# Designing a minibinder against MsrA

The target is peptide methionine sulfoxide reductase MsrA.

Target sequence: MDKARFAMGCFWGSEAAFRHLPGVTATTVGYSGGSTVDPTYKQVCSNRTGHAETVEVEFDPGVVSYEKLLDVFWENHDPTTLDRQGPDVGSQYRSAIFYLTPAQEAAARASKQALETSGALHRPVVTTITPAAPFYRAEEYHQQYLEKNGMAACHMPSR

Starting binder sequence: SEDEEAYDEFREFLEEVIEELGDDPGKEEDLLEPYLEAREYYLENFDVDPDLLSYMLREVLEENR

Co-folded model of the target and the binder:
């Protein structure tokens, strides 16, 4: 099993985008990319920790590729808004890829370049691609939040 | 609790704004600015979770589709 880490806005929706994809074997929501250790949700929401709301995806690479996970990542959020995802304003909601291997870095950078050159977007892609930092599992009530509360992943109005 | 009342008040605000917009075809976009202004006020003045506020916006929009 391999792991991948993405920040793409509110991690409730981020988890829902991946959790039932064939080949994904587990999802965990948490915090990564900041400077504090073992942050709480409230601390992250101050936007002073540098952490992003992050989904960690465990997957079977024989069933689903990292490149497919990148397609899901790009298709399920707006990667052109700095420190924001629609109505969610703050660095905690930024677009980021935290790569765990050199192969993941190469795939992530290639996919970002392909998106930038496709002409599909009217603004620059602002997604950061950085080495994975420690991942801190979020509070249990955040895990599978939409499922636990009987909610569907809904389209957020863009712009 | 006071925080639960803040969430109820925030939802009532969103519902009042969307009702005032009526059948405006751009009401989803038009609700965003008042939402962001209220969000800033509630985050500053109450102990509320920003993800619950944005989810509440999603629910109000879906209910008034």
């Amino acid at each position: 099993m391999d792991k991948a880490r993405f920040a793409m806005g509110c991690f409730w929706g981020s988890e829902a985008a991946f959790r039932h994809l064939p080949g994904v074997t587990a999802t965990t929501v948490g915090y990564s990319g900041g400077s504090t250790v073992d942050p709480t949700y409230k601390q992250v929401c101050s936007n002073r920790t540098g952490h992003a709301e992050t989904v960690e995806v465990e997957f079977d690479p024989g069933v689903v590729s990292y490149e497919k996970l990148l397609d899901v990542f790009w298709e399920n959020h707006d990667p052109t808004t700095l420190d924001r995802q629609g109505p969610d304003v703050g660095s905690q909601y930024r677009s980021a890829i935290f790569y765990l291997t050199p192969a993941q870095e190469a795939a992530a950078r290639a996919s970002k370049q392909a998106l930038e050159t496709s002409g599909a977007l009217h603004r620059p892609v602002v997604t950061t691609i950085t080495p994975a930092a420690p991942f801190y599992r979020a509070e249990e009530y955040h895990q599978q939040y939409l499922e636990k509360n009987g909610m569907a992943a809904c389209h957020m109005p863009s712009r | 609790s006071e925080d639960e009342e803040a969430y109820d008040e925030f939802r009532e605000f969103l519902e009042e704004v969307i009702e005032e917009l009526g059948d405006d075809p751009g009401k989803e976009e038009d609700l965003l600015e008042p939402y962001l202004e209220a969000r800033e006020y509630y985050l500053e003045n109450f102990d509320v979770d920003p993800d619950l506020l944005s989810y509440m916006l999603r629910e109000v929009l879906e209910e008034n589709r």

All structures here are computed, and their effects on binding are estimates that no experiment has tested.

## 1. G26D and D49E

Both mutations fall in binder loops. G26 has no steady target contact, while D49 rests against target Y41 and forms a salt bridge with target K42. What follows from adding one acid and lengthening another?

Result: The variant ranks better and becomes the template, the design that subsequent mutations build on and are compared with. E49 gives up the salt bridge, keeps Y41, and packs against and hydrogen-bonds to target Y141. Its extra reach may help, although D26, still without contacts, could contribute.

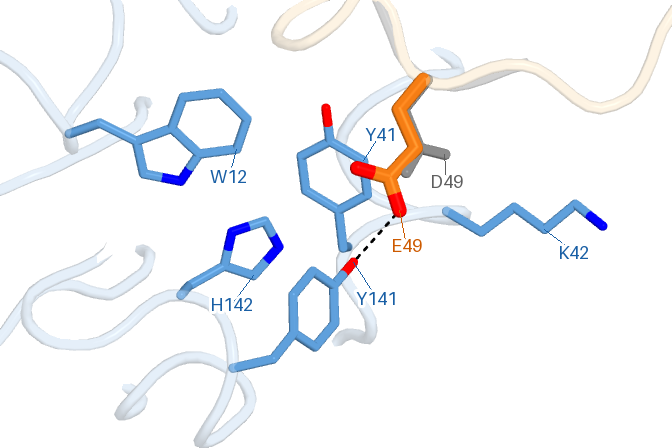
D49E near target Y41, K42 and Y141, with the old side chain gray, the new one orange and target residues blue. Only one of the repeated predictions is pictured each time, with dashes for its possible hydrogen bonds; some don't hold up in repeat predictions, and the text doesn't count them.

## 2. S54D and L57I

In binder helix 3, S54 and L57 both touch target P87, and S54 hydrogen-bonds to target D88. How do an acid and a branched isomer fare here?

Result: The variant is a far poorer predicted binder, with no reliable placement on the target. D54 probably repels D88, though I57 may share responsibility. The template stays.

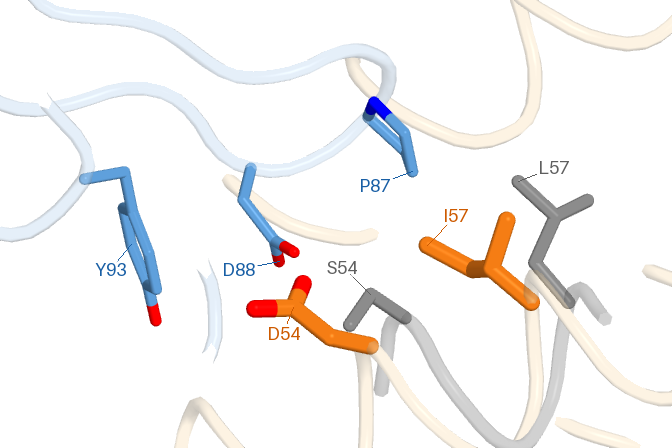
S54D and L57I overlaid on the template's pose, near target P87 and D88.

## 3. L36N, L52M and E59L

Binder L36, in helix 2, grazes target R84, P87 and V89. In helix 3, L52 lies against target W12 and E59 brushes target M151. Can these sites take the exchanges?

Result: The variant ranks far worse and is dropped. Its pose is uncertain, so contacts cannot identify the cause; polar asparagine might disturb packing that leucine supports.

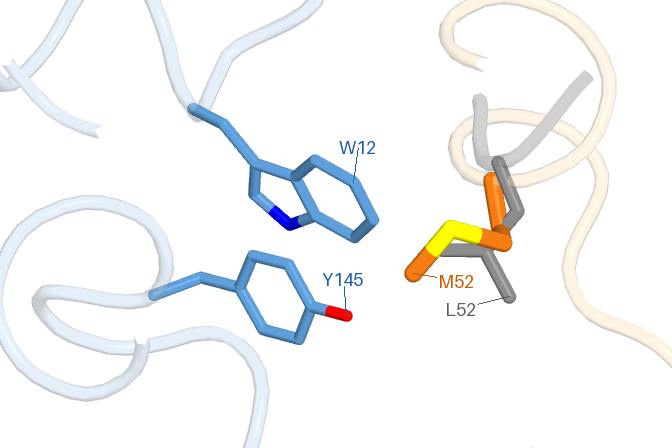
L52M beside target W12 and Y145.

## 4. L32S, R39S and E49F

Along binder helix 2, L32 touches target P87, and R39 lies against target V89 and hydrogen-bonds to its backbone. E49 meets target Y41 and Y141. What do two serines and an aromatic ring do?

Result: The mutations are predicted to destabilize the complex severely, leaving no dependable pose. Serine is probably too short to replace either helix 2 contact, and phenylalanine cannot make E49's hydrogen bond. None is kept.

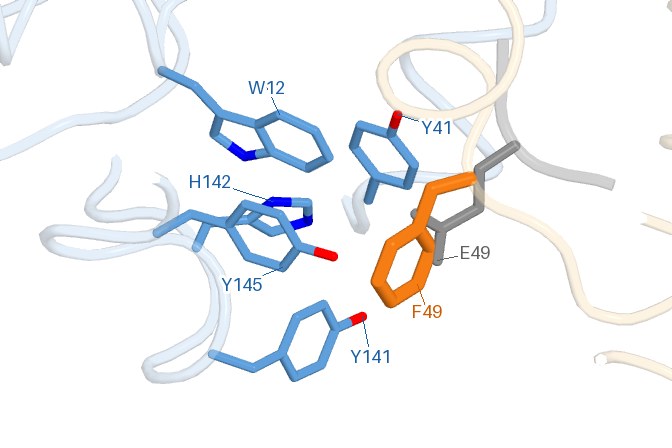
E49F among target W12, Y41 and Y141.

## 5. P50Q, L52F and Y55P

In binder helix 3, P50 sits against target Y41 and C45, L52 against W12, and Y55 against W12, L146 and M151. What if the proline effectively moves along the helix and residue 52 grows?

Result: The modelled interface deteriorates sharply, and the template stands. No trustworthy pose emerges. Proline suits a helix's start but interrupts backbone hydrogen bonding farther in, making P55 one suspect.

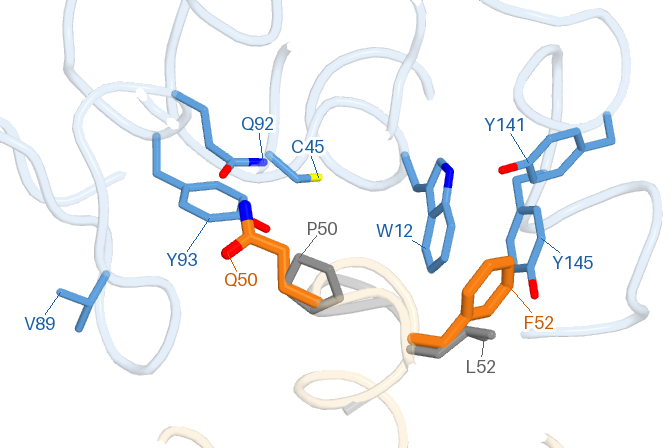
P50Q and L52F overlaid on the template's pose, near target W12, C45 and Y93.

## 6. P50N and L57G

Binder P50 contacts target Y41 and C45, and L57 contacts target P87. Can more flexible residues stand in?

Result: This variant ranks far worse, cannot be placed reliably and is discarded. Both mutations remove nonpolar surface and may loosen helix 3.

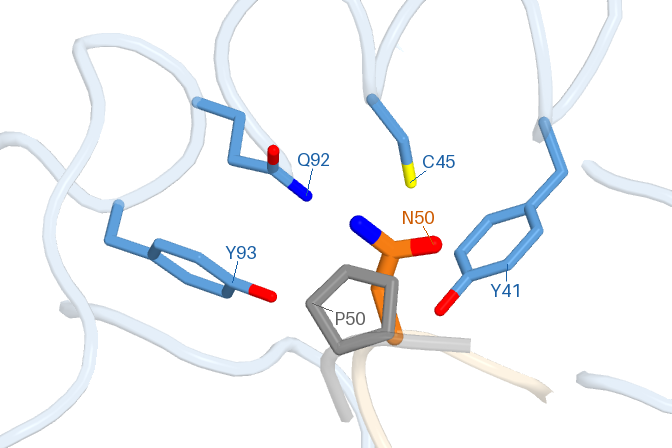
P50N near target Y41 and C45.

## 7. Y35F, E49M and P50V

Binder Y35, in helix 2, leans on target P87, while E49 and P50 share target Y41. Does a more hydrophobic set suit these surfaces?

Result: Predicted binding is far poorer, with no credible pose, so the template remains. Losing proline's rigidity or the polar groups at 35 and 49 could each matter.

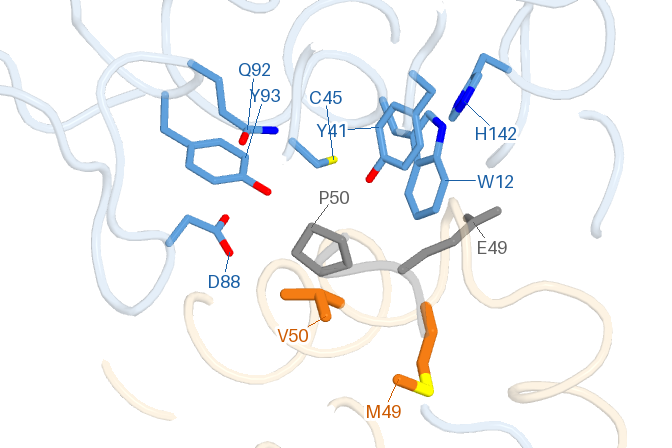
P50V and E49M near target W12, Y41 and C45.

## 8. L36V, E49F and P50N

Binder L36 lightly touches the target loop around P87, and E49 and P50 meet target Y41. How do two earlier mutations behave alongside a smaller residue 36?

Result: The variant ranks far worse and is set aside, its placement unresolved. The recurring changes cast suspicion on positions 49 and 50 without isolating either.

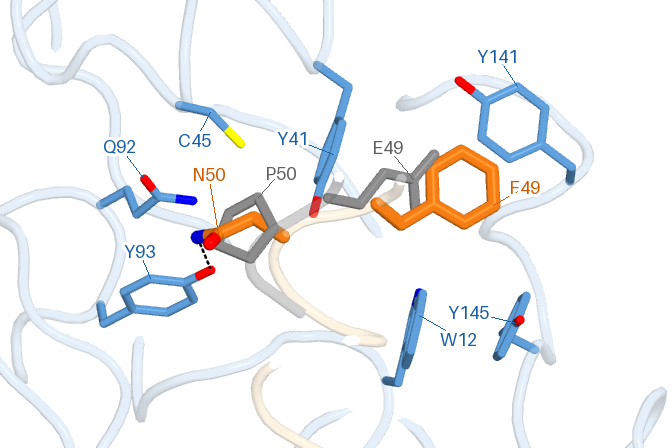
E49F and P50N near target Y41, C45 and Y141.

## 9. F10L, Y55L and M56I

Binder F10, in helix 1, and M56, in helix 3, lack steady target contacts. Y55 touches target W12, L146 and M151. What happens when all three become branched aliphatic residues?

Result: The modelled interface improves, and this variant becomes the template. L55 keeps W12 and M151 but loses L146, while L10 and I56 make no steady contact. Leucine may fit this nonpolar patch more comfortably, or the binder's own packing may benefit; the contacts do not settle it.

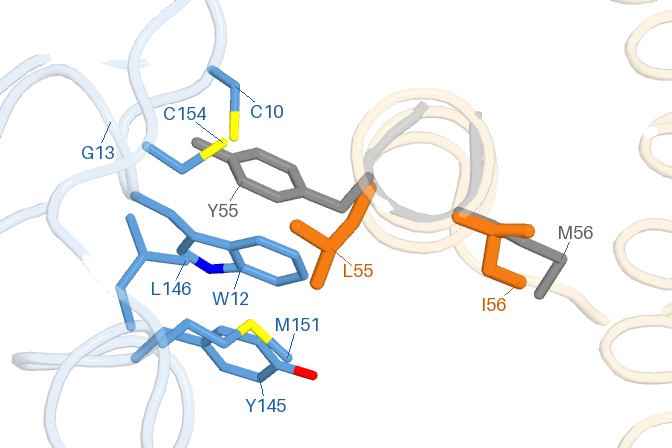
Y55L and M56I near target W12, L146 and M151.

## 10. D30K, E59M and E62A

Binder D30, in helix 2, and E62, in helix 3, have no lasting target contact; E59 now rests on target M151. Does removing three acids matter?

Result: The ranking hardly moves, and the template is retained. M59 still touches M151 and the others remain uninvolved, suggesting that these charges contribute little.

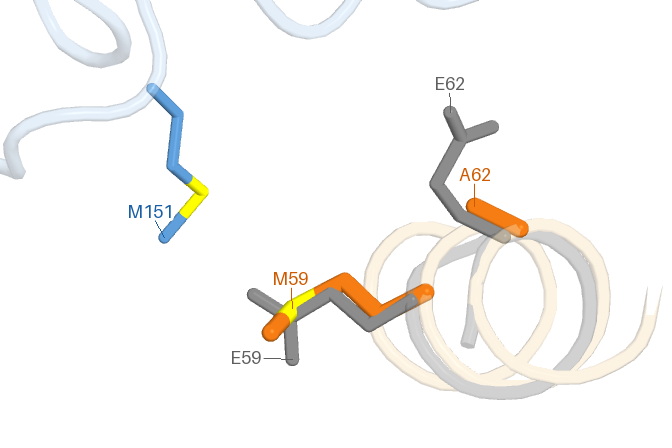
E59M and E62A, with target M151.

## 11. E16R, Y42L and L57F

Binder E16, in helix 1, and Y42, in helix 2, do not steadily engage the target. L57 meets target P87. Is there room for a ring?

Result: Predicted binding is essentially unchanged, so nothing carries forward. F57 still meets P87, and R16 and L42 gain no partners. Either large nonpolar side chain apparently serves at 57.

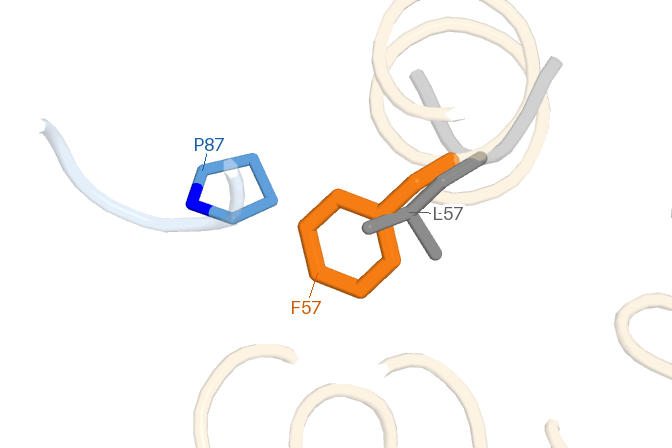
L57F beside target P87.

## 12. L52M and S54G

Binder L52 touches target W12, and S54 engages target P87 and D88. How does a longer residue 52 combine with glycine at 54?

Result: The variant is a poorer predicted binder and is not kept. M52 reaches W12 and target Y145, and binder R58 gains P87, but G54 loses P87 and the hydrogen bond, only grazing D88. Those losses, or glycine's flexibility, may outweigh both the gains and the easing of like-charge proximity between binder D51 and D88.

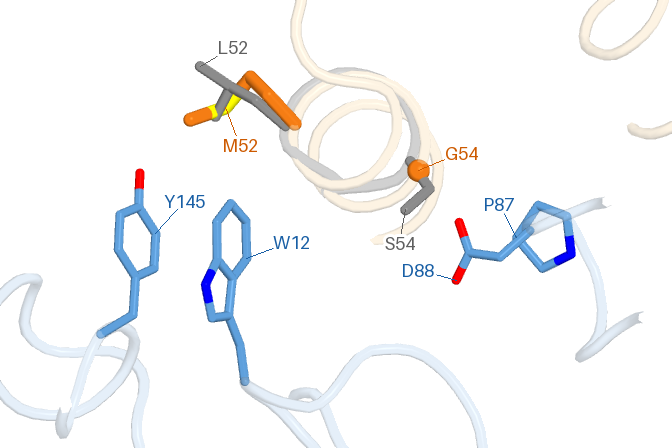
L52M and S54G near target W12, P87, D88 and Y145.

## 13. D30K, F46Y and L52M

Binder D30 and loop residue F46 have no steady target partners, while L52 contacts target W12. What does M52 do with S54 in place?

Result: The variant ranks about level with the template, which stays. M52 trades W12 for target Y145; K30 and Y46 add no contacts. Methionine seems tolerable, pointing toward S54G as the previous variant's liability.

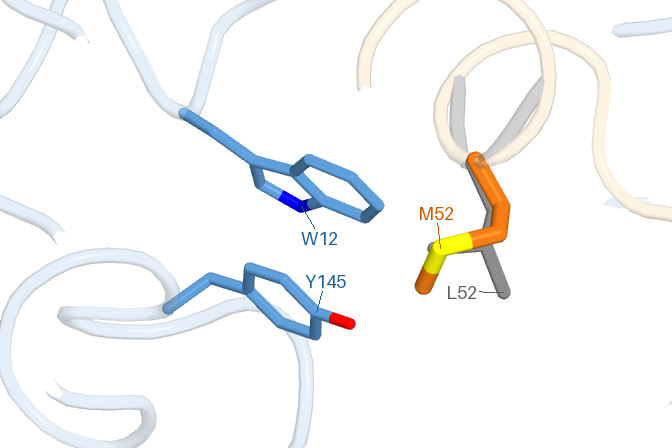
L52M with target W12 and Y145.

## 14. R39L, E49L and L52I

Binder R39 hydrogen-bonds to the backbone of target V89, E49 does so to target Y141, and L52 touches target W12. Can aliphatic side chains take over?

Result: The set is predicted to destabilize the complex greatly and is rejected. No convincing pose remains. Leucine can make neither side-chain hydrogen bond, a plausible cost, though I52 may also fit poorly.

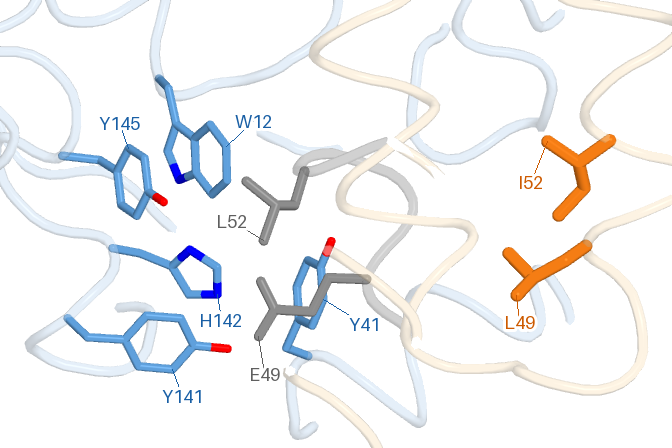
E49L and L52I overlaid on the template's pose, near target W12, Y41 and Y141.

## 15. E49Q and E59V

Binder E49 contacts target Y41 and Y141, and E59 contacts target M151. Are their charges needed?

Result: The modelled interface is about as good as before, and the template holds. Q49 keeps only Y41, and V59 just brushes M151. Neither the charges nor the Y141 hydrogen bond appears essential.

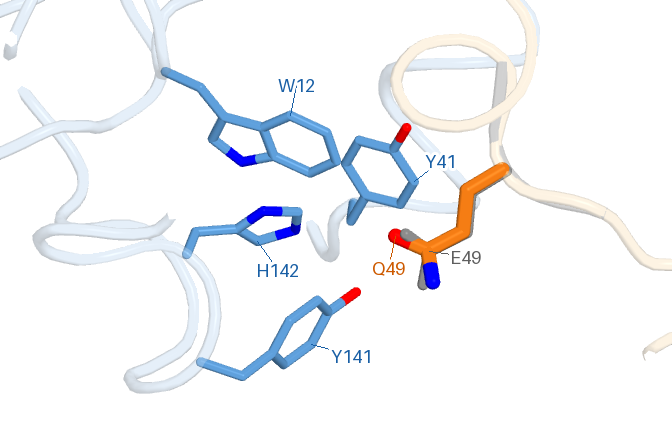
E49Q near target Y41 and Y141.

## 16. L32F and E49W

Binder L32 lies against target P87, and E49 against target Y41 and Y141. What do bulky aromatics bring?

Result: The variant ranks worse and is not adopted. W49 spreads across target W12, Y41, Y141 and H142 without the hydrogen bond, and binder L55 gains target L146, but F32 loses P87. That loss, or a poor fit of tryptophan, may outweigh the broader contact.

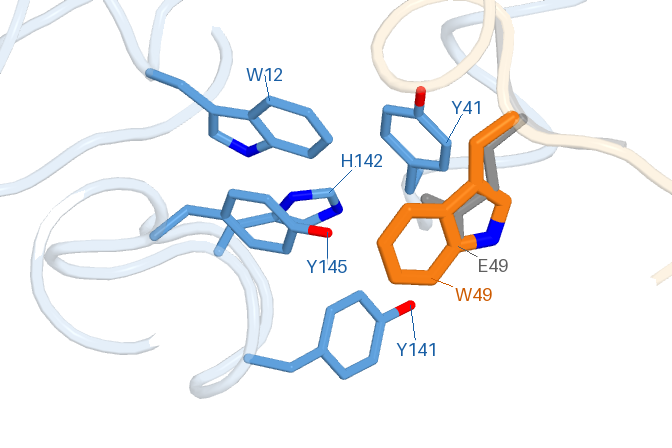
E49W among target W12, Y41, Y141 and H142.

## What MsrA wants from a binder

The best design is variant 9, a better predicted binder than the start, carrying F10L, G26D, D49E, Y55L and M56I.

Final binder sequence: SEDEEAYDELREFLEEVIEELGDDPDKEEDLLEPYLEAREYYLENFDVEPDLLSLILREVLEENR

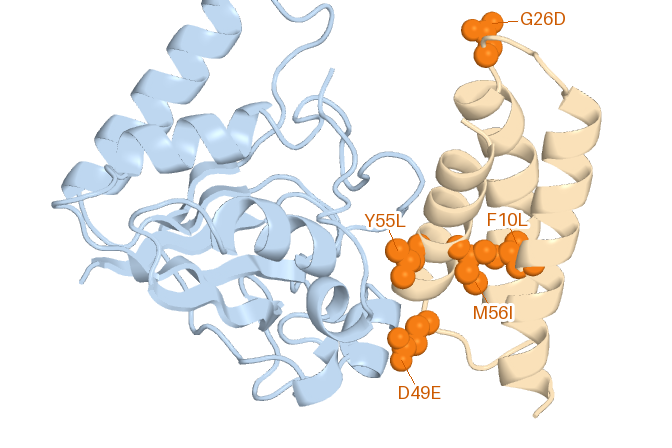
The final complex, with the target pale blue, the binder pale orange and side chains that differ from the start as orange spheres.

The predictions favor an interface centered on binder helix 3. Its D51 hydrogen-bonds to target Y41 and Y93 and touches C10 and W12, despite the nearby acids E53 and D88. Just before the helix, binder D47 pairs with target K42. Neither binder residue is varied, so their importance is inferred from contacts alone.

The modelled complex favors proline at binder position 50 against target Y41 and C45, and a small hydrogen-bonding serine at 54 beside target D88. Leucines at 52 and 55 cover target W12, with methionine tolerated at 52. Binder L32, Y35, L36 and L57 surround target P87, with phenylalanine tolerated at 57, while R39 holds the backbone of target V89. Position 49 does best with a long polar residue, glutamate or glutamine, and 59 is permissive.

The predictions discourage an acid or glycine at 54, proline within helix 3, hydrophobic residues at 49, and replacing P50 or R39. Each warning comes from combined mutations, so individual blame remains uncertain.